Designing a nanobody against the catalytic chain of ferredoxin-thioredoxin reductase

Target, the ferredoxin-thioredoxin reductase catalytic chain: MTSENQNKKLEAMKNFAEQYAKRTDTYFCSEPSVTAVVIQGLAQHKEELGAPLCPCRYYEDKEAEVKNTFWNCPCVPMRERKECHCMLFITPDNEFAGEKQEISWEDLQGVK

Starting nanobody, numbered sequentially along the chain: QVQLQESGGGLVQAGGSLRLSCAVSGSISLIYNMDWYRQAPGKQRELVASLDFFGKTDYADSVKGRFTITRDNAKNTVYLQMNSLKPEDTAVYYCHARAISRSGGFSRADYWGQGTQVTVSS

All structures and outcomes below come from computation, not from experiment.

1. The Arg102Tyr mutant is predicted to bind the target worse than the starting design. A positive charge in CDR3 gives way to a neutral aromatic ring. Neither nanobody can be placed reliably on the target, so contacts cannot explain the difference. We keep the starting design.

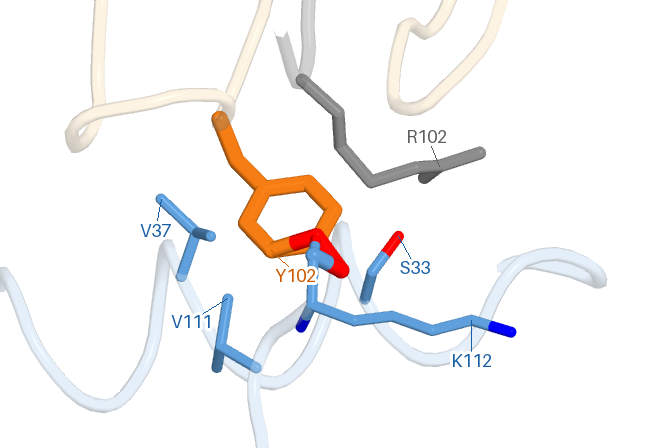
Arg102Tyr near target Ser33, Val37, Val111 and Lys112, overlaid in the mutant's pose, with the old side chain gray, the new one orange and target residues blue. In every panel, a dashed line is a polar contact in that particular model; some don't hold up in repeat predictions, and the text doesn't count them.

2. Predicted binding after Asp110Ile is weaker. This CDR3 substitution trades a small acid for a branched hydrocarbon. The binding mode remains uncertain and offers no structural explanation, and Asp110 stays.

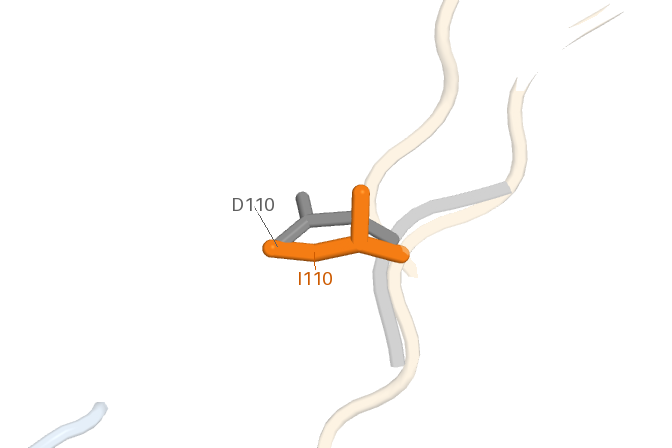
Asp110Ile, overlaid in the mutant's pose, with no target residue near enough to draw.

3. Here Arg108His is examined, and modelled binding is enhanced by it. The nanobody now adopts a defined pose, with His108 of CDR3 against target Val37, Val38, Pro55 and Cys56. This largely nonpolar patch probably accepts a compact, mostly neutral ring more readily than a long, charged arginine. The mutant becomes the best design so far.

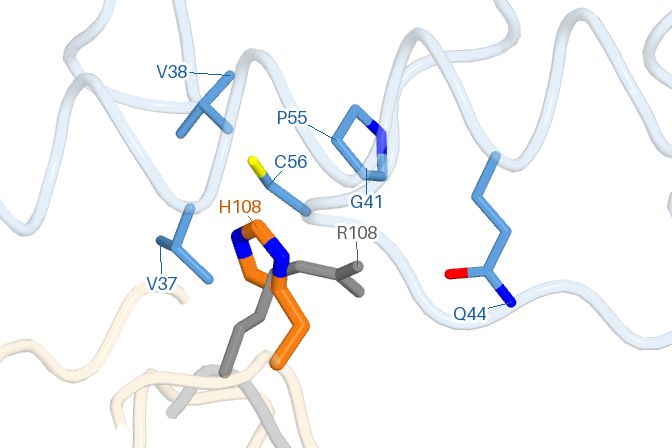
Arg108His beside target Val37, Val38, Pro55 and Cys56.

4. The prediction for Tyr32Trp places it far below the best design so far. Tyr32 in CDR1 rests against target Cys56, His85 and Cys86, whereas the tryptophan mutant has no dependable pose. The larger double ring may not fit that space, and we retain tyrosine.

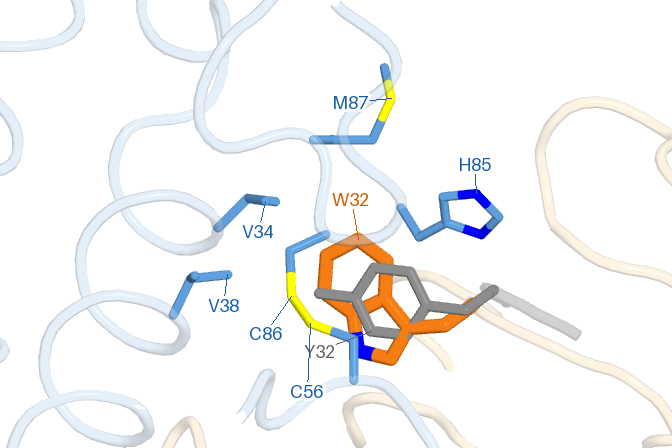
Tyr32Trp among target Cys56, His85, Cys86 and Met87.

5. Expected affinity after Leu30Phe + Phe54Tyr + Asp110Pro is greatly reduced. Beforehand, binder Leu30 touches target Met87, Phe54 lies along target Glu83, Cys84 and His85, and Asp110 meets target Tyr58. Afterwards the placement is uncertain. Added bulk or a proline constraining CDR3 could be responsible, but we cannot separate the three effects.

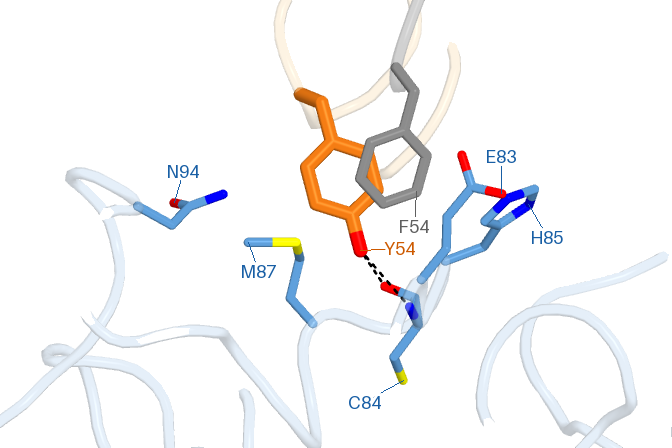
Phe54Tyr next to target Glu83, Cys84, His85 and Met87.

6. With Tyr32Leu + Arg98Val + Asp110Tyr, the binder's computed hold is much looser. Arg98 in CDR3 normally donates a hydrogen bond to the backbone of target Pro55 and lies against Cys56 and Arg57. Valine's side chain has neither the reach nor the donor groups for this. The pose becomes unreliable, although the changes at binder positions 32 and 110 could also account for that.

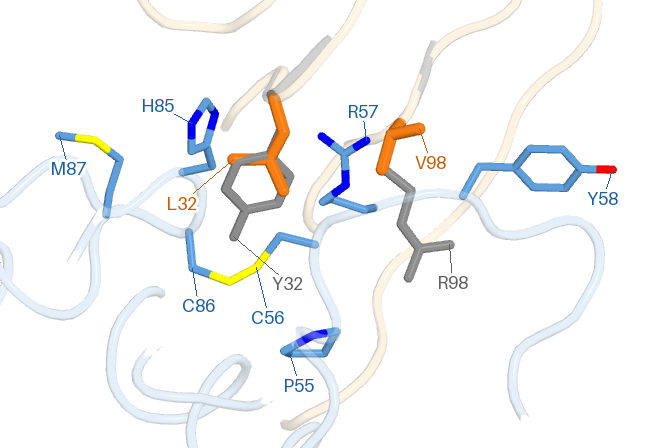
Tyr32Leu and Arg98Val, laid onto the earlier pose, near target Pro55, Cys56, Arg57 and His85.

7. The Tyr32Leu + His108Gln + Asp110Glu mutant is predicted to bind far worse. It removes two binder rings that both touch target Cys56 and lengthens the acid beside target Tyr58. No clear binding mode survives. Lost ring packing is a plausible cause, but no single substitution is isolated.

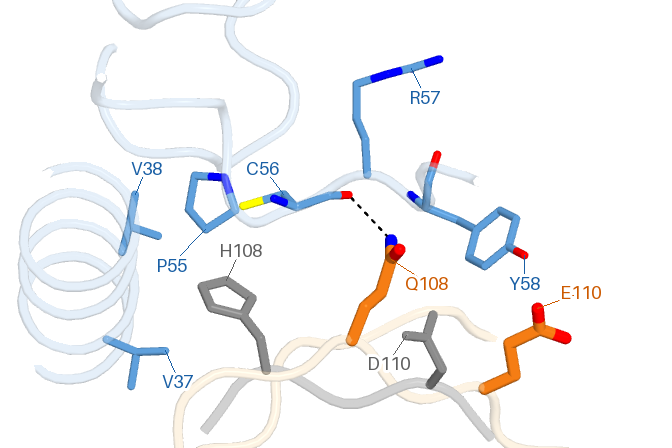
His108Gln and Asp110Glu with target Val37, Val38, Pro55, Cys56 and Tyr58.

8. Modelled binding after Phe106Asn + Ser107Trp is much weaker. In the parent's CDR3, Phe106 covers target Ser33 and Val37, while Ser107 only grazes that valine. The mutant cannot be positioned with confidence. Asparagine may give up useful nonpolar contact with the target helix, or tryptophan may crowd it.

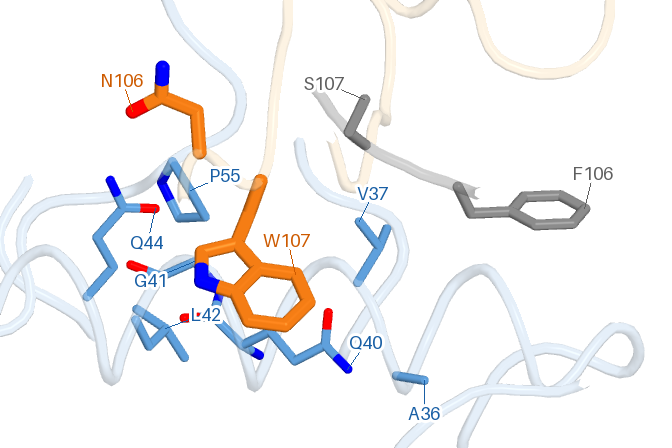
Phe106Asn and Ser107Trp, laid onto the earlier pose, near target Val37, Gln40 and Gln44.

9. Here we examine Asp52Tyr + His96Trp, which diminishes predicted binding. Binder Asp52 in CDR2 contacts target His85, and binder His96 in CDR3 contacts target Tyr58. Larger aromatic groups could in principle stack on those rings, yet the pose becomes uncertain. At least one site may lack the room.

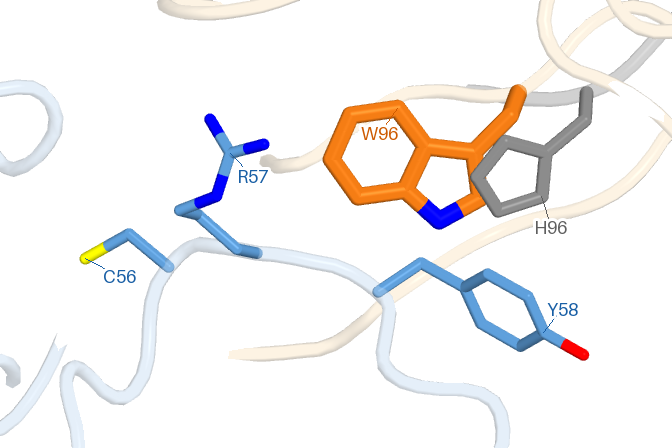
His96Trp beside target Cys56, Arg57 and Tyr58.

10. Computation puts Tyr32Trp + Phe54His far below the best design so far. Both original binder rings touch target His85, and the mutant has no settled placement. Tyr32Trp alone already causes a large loss, so we learn little about histidine at position 54.

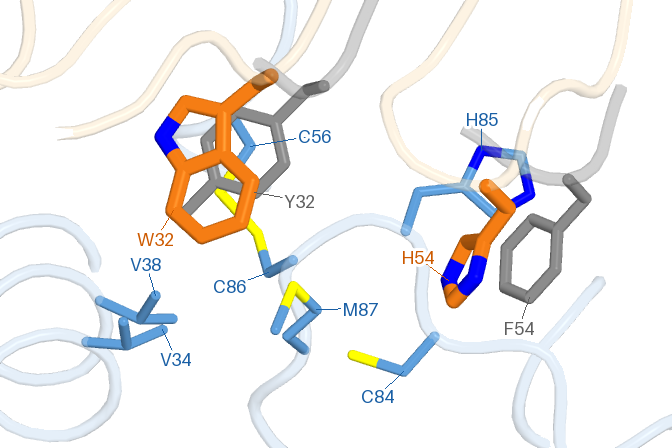
Tyr32Trp and Phe54His around target Cys56, Cys84, His85 and Cys86.

11. Predicted affinity after Tyr32Asp + Arg98Phe is sharply reduced. Aspartate brings a charge where the binder's ring meets target Cys56, His85 and Cys86, and phenylalanine cannot supply arginine's hydrogen bond to target Pro55. Either could explain why a defined pose is lost.

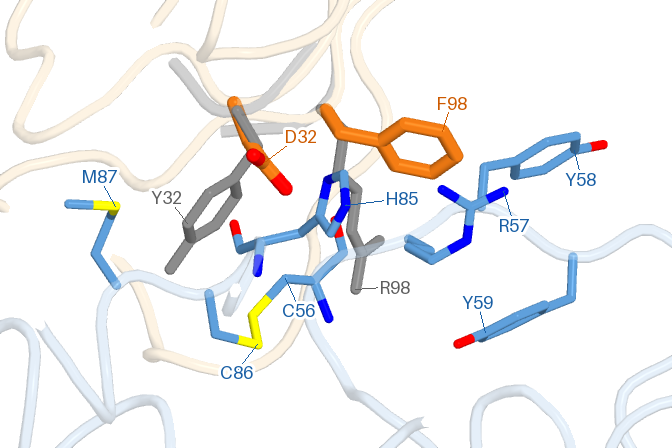
Tyr32Asp and Arg98Phe, laid onto the earlier pose, near target Cys56, Arg57, His85 and Cys86.

12. With Ser29Leu + Tyr32Leu + His108Arg, the modelled hold on the target is looser. The nanobody sits differently. Its residue 29, previously without a steady partner, meets target Phe96, while Leu32 only brushes target Val37. Arg108 leaves the nonpolar patch for target Val111 and Lys112, hydrogen bonding to the lysine's backbone. These new contacts apparently do not make up for the old ones. We still carry only Arg108His forward.

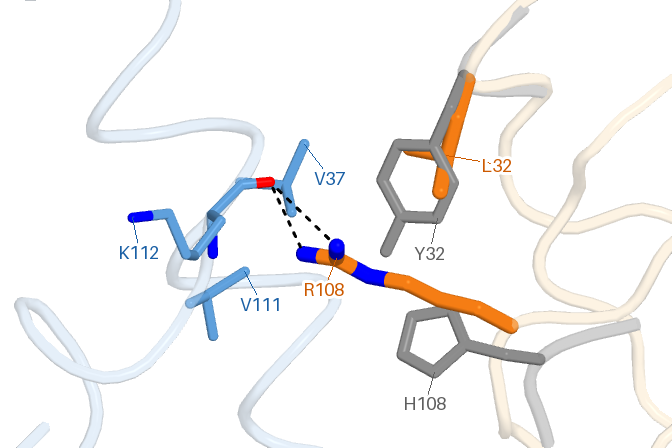
His108Arg and Tyr32Leu, overlaid in the mutant's pose, with target Val37, Val111 and Lys112.

13. The Asp52Gly + Phe54Tyr + Arg98Leu mutant is expected to bind far worse. Glycine removes a side chain touching target His85, tyrosine adds a hydroxyl near the same loop, and leucine forfeits the hydrogen bond to target Pro55. No trustworthy pose emerges. Each replacement of binder Arg98 has accompanied a large loss, but always alongside other substitutions.

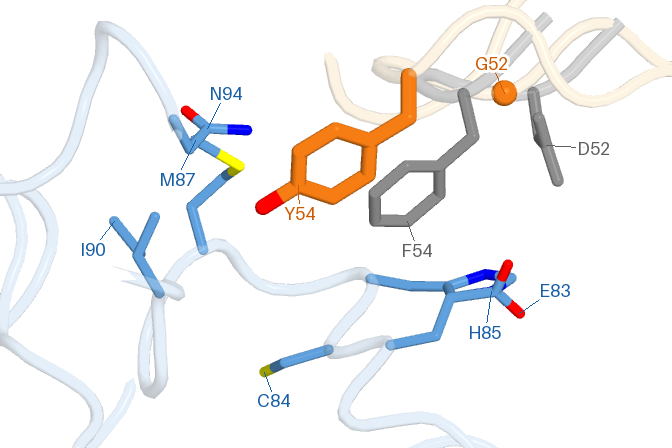
Phe54Tyr and Asp52Gly near target Glu83, Cys84, His85 and Met87.

14. Computed binding after Phe53Leu + Lys56Arg + Phe106Tyr is stronger. In CDR2, Leu53 keeps the contact with target Met87 but loses target Phe96, and the neighbouring binder Phe54 now reaches Met87 too. Binder Arg56 forms a salt bridge with target Glu83, despite the like charge of target Arg81 nearby, whereas Lys56 had no consistent partner. In CDR3, Tyr106 stays on target Ser33 and releases Val37. The credit cannot be divided from this mutant alone, and all three substitutions enter the best design so far.

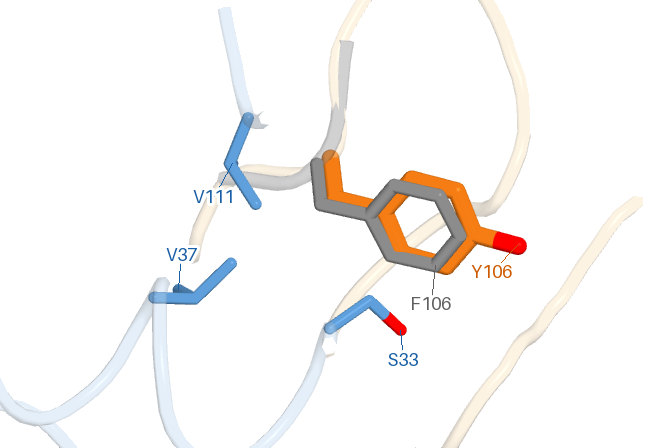
Phe106Tyr with target Ser33, Val37 and Val111.

15. Here the reversal Arg56Lys is examined, and predicted binding is essentially unaffected. In this background lysine also pairs with target Glu83 and sits close to target Arg81. Either positive side chain seems to serve, so the preceding gain probably comes from Phe53Leu, Phe106Tyr or both. We keep Arg56.

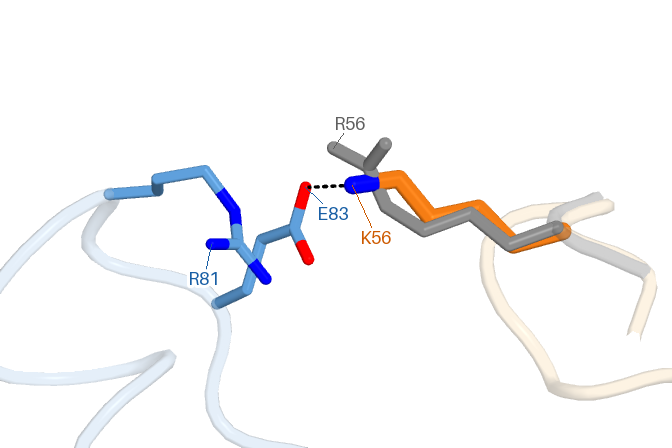
Arg56Lys beside target Arg81 and Glu83.

16. The calculation ranks Tyr32Leu + Asp110Glu below the best design so far. Leu32 only skims target Cys56 and His85, where tyrosine packed against both and Cys86, and Glu110 does not maintain the contact with target Tyr58. The nanobody shifts: its Arg98 loses the hydrogen bond to target Pro55 and the packing with Arg57, and its Tyr106 moves from target Ser33 to Gln40. A new hydrogen bond from binder Asn73 to target Glu95 evidently does not compensate. Notice that substitutions can disturb contacts made by unchanged residues.

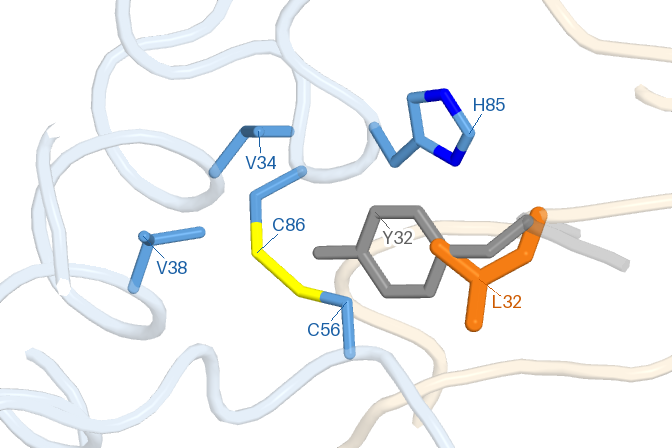
Tyr32Leu among target Val34, Val38, Cys56, His85 and Cys86.

17. Modelled affinity after Ser29Tyr + Arg56Asp is greatly reduced. A bulky ring replaces a serine that lightly touches target Val34, and an acid replaces the salt-bridge partner of target Glu83. The binding mode becomes unclear. Crowding and charge repulsion are both reasonable explanations.

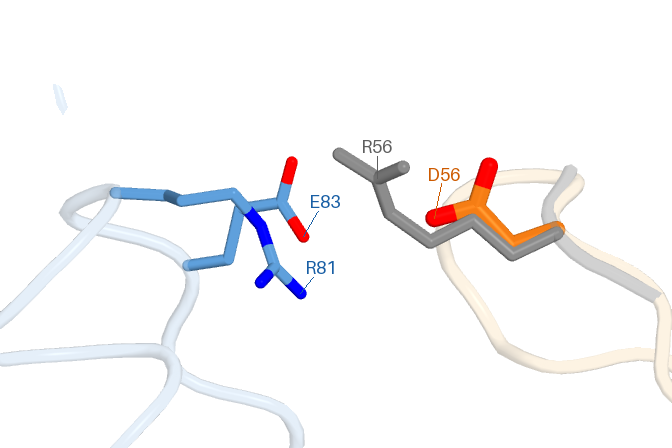
Arg56Asp, laid onto the earlier pose, near target Arg81 and Glu83.

18. With Asp110Tyr, the predicted hold is much looser. Binder Asp110 lies against target Tyr58, and this one substitution is enough to leave the pose unresolved. Together with the losses in mutants carrying isoleucine, proline or glutamate here, this suggests a preference for a short polar side chain.

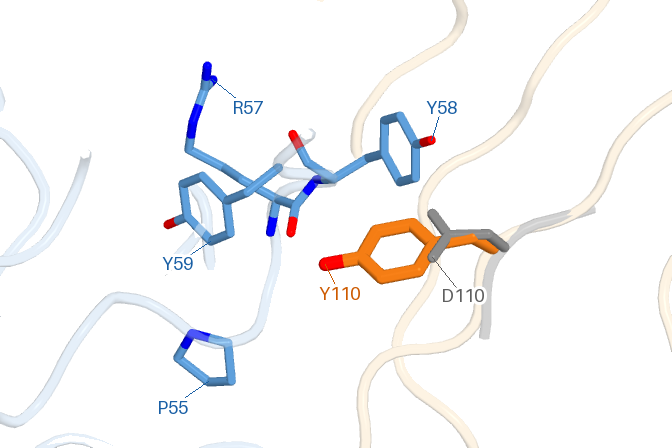
Asp110Tyr, laid onto the earlier pose, near target Pro55, Arg57, Tyr58 and Tyr59.

19. The Leu30Ile + His108Leu mutant is predicted to bind far better. Ile30 in CDR1 keeps target Met87 and Phe96 but loses Val34, while Leu108 keeps target Val37, Pro55 and Cys56 but loses Val38. The new interactions appear elsewhere. Binder Tyr32 and Arg98 gain hydrogen bonds to the backbones of target Cys86 and Arg57, respectively, and binder Arg102 forms a salt bridge with target Glu31. A better nonpolar fit may let the loops settle, although neither substitution is tested alone. Both are kept.

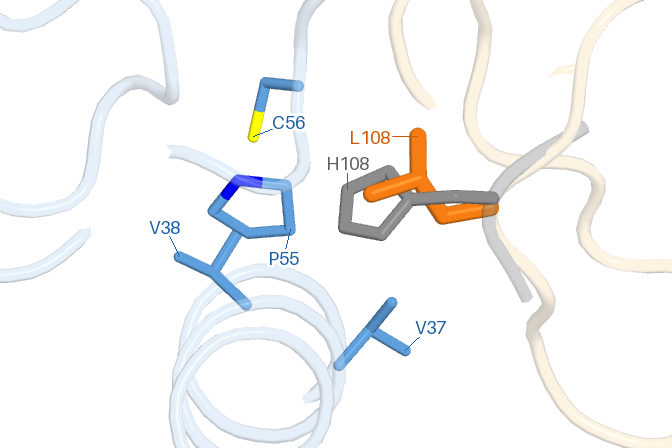
His108Leu against target Val37, Val38, Pro55 and Cys56.

The best design overall is mutant 19, which differs from the start by Leu30Ile + Phe53Leu + Lys56Arg + Phe106Tyr + Arg108Leu. Its interface is modelled with confidence, and its predicted binding is far better than that of the starting nanobody.

Final sequence: QVQLQESGGGLVQAGGSLRLSCAVSGSISIIYNMDWYRQAPGKQRELVASLDLFGRTDYADSVKGRFTITRDNAKNTVYLQMNSLKPEDTAVYYCHARAISRSGGYSLADYWGQGTQVTVSS

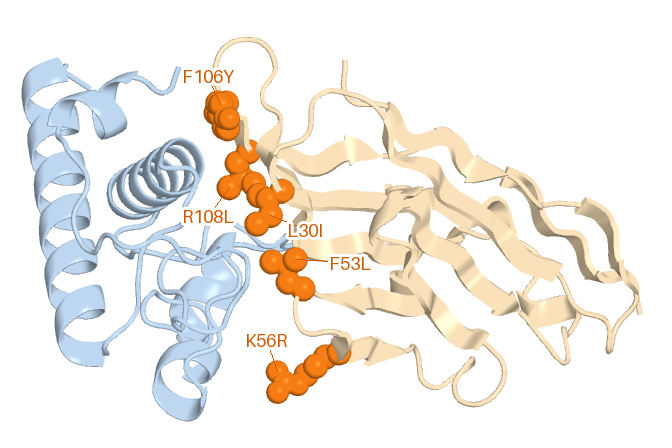
The final complex, with the target pale blue, the binder pale orange and the side chains that differ from the start as orange spheres.

What does this target want from a binder? The predictions favor nonpolar side chains of moderate size on two patches. Binder Leu108 covers target Val37, Pro55 and Cys56, with binder Ile100 alongside on target Val34 and Val37. Binder Ile30, Leu53 and Phe54 gather around target Met87, with Phe54 also lining target Glu83 to His85. Between the patches, the predictions favor Tyr32 and Arg98, which combine packing with hydrogen bonds to the target backbone.

At the edges, the models favor a positive residue at binder position 56, facing target Glu83. They also place binder Ser29, Arg102 and Tyr106 in polar contact with target Glu31. Target Tyr58 is met by binder His96 and Asp110 and by the framework residues Tyr37, Arg45 and Trp112.

Single substitutions argue against tryptophan at binder position 32, tyrosine at 102, arginine at 108, and isoleucine or tyrosine at 110. Less directly, the combined mutants suggest avoiding smaller residues at 32, an acid at 56 and the loss of Arg98.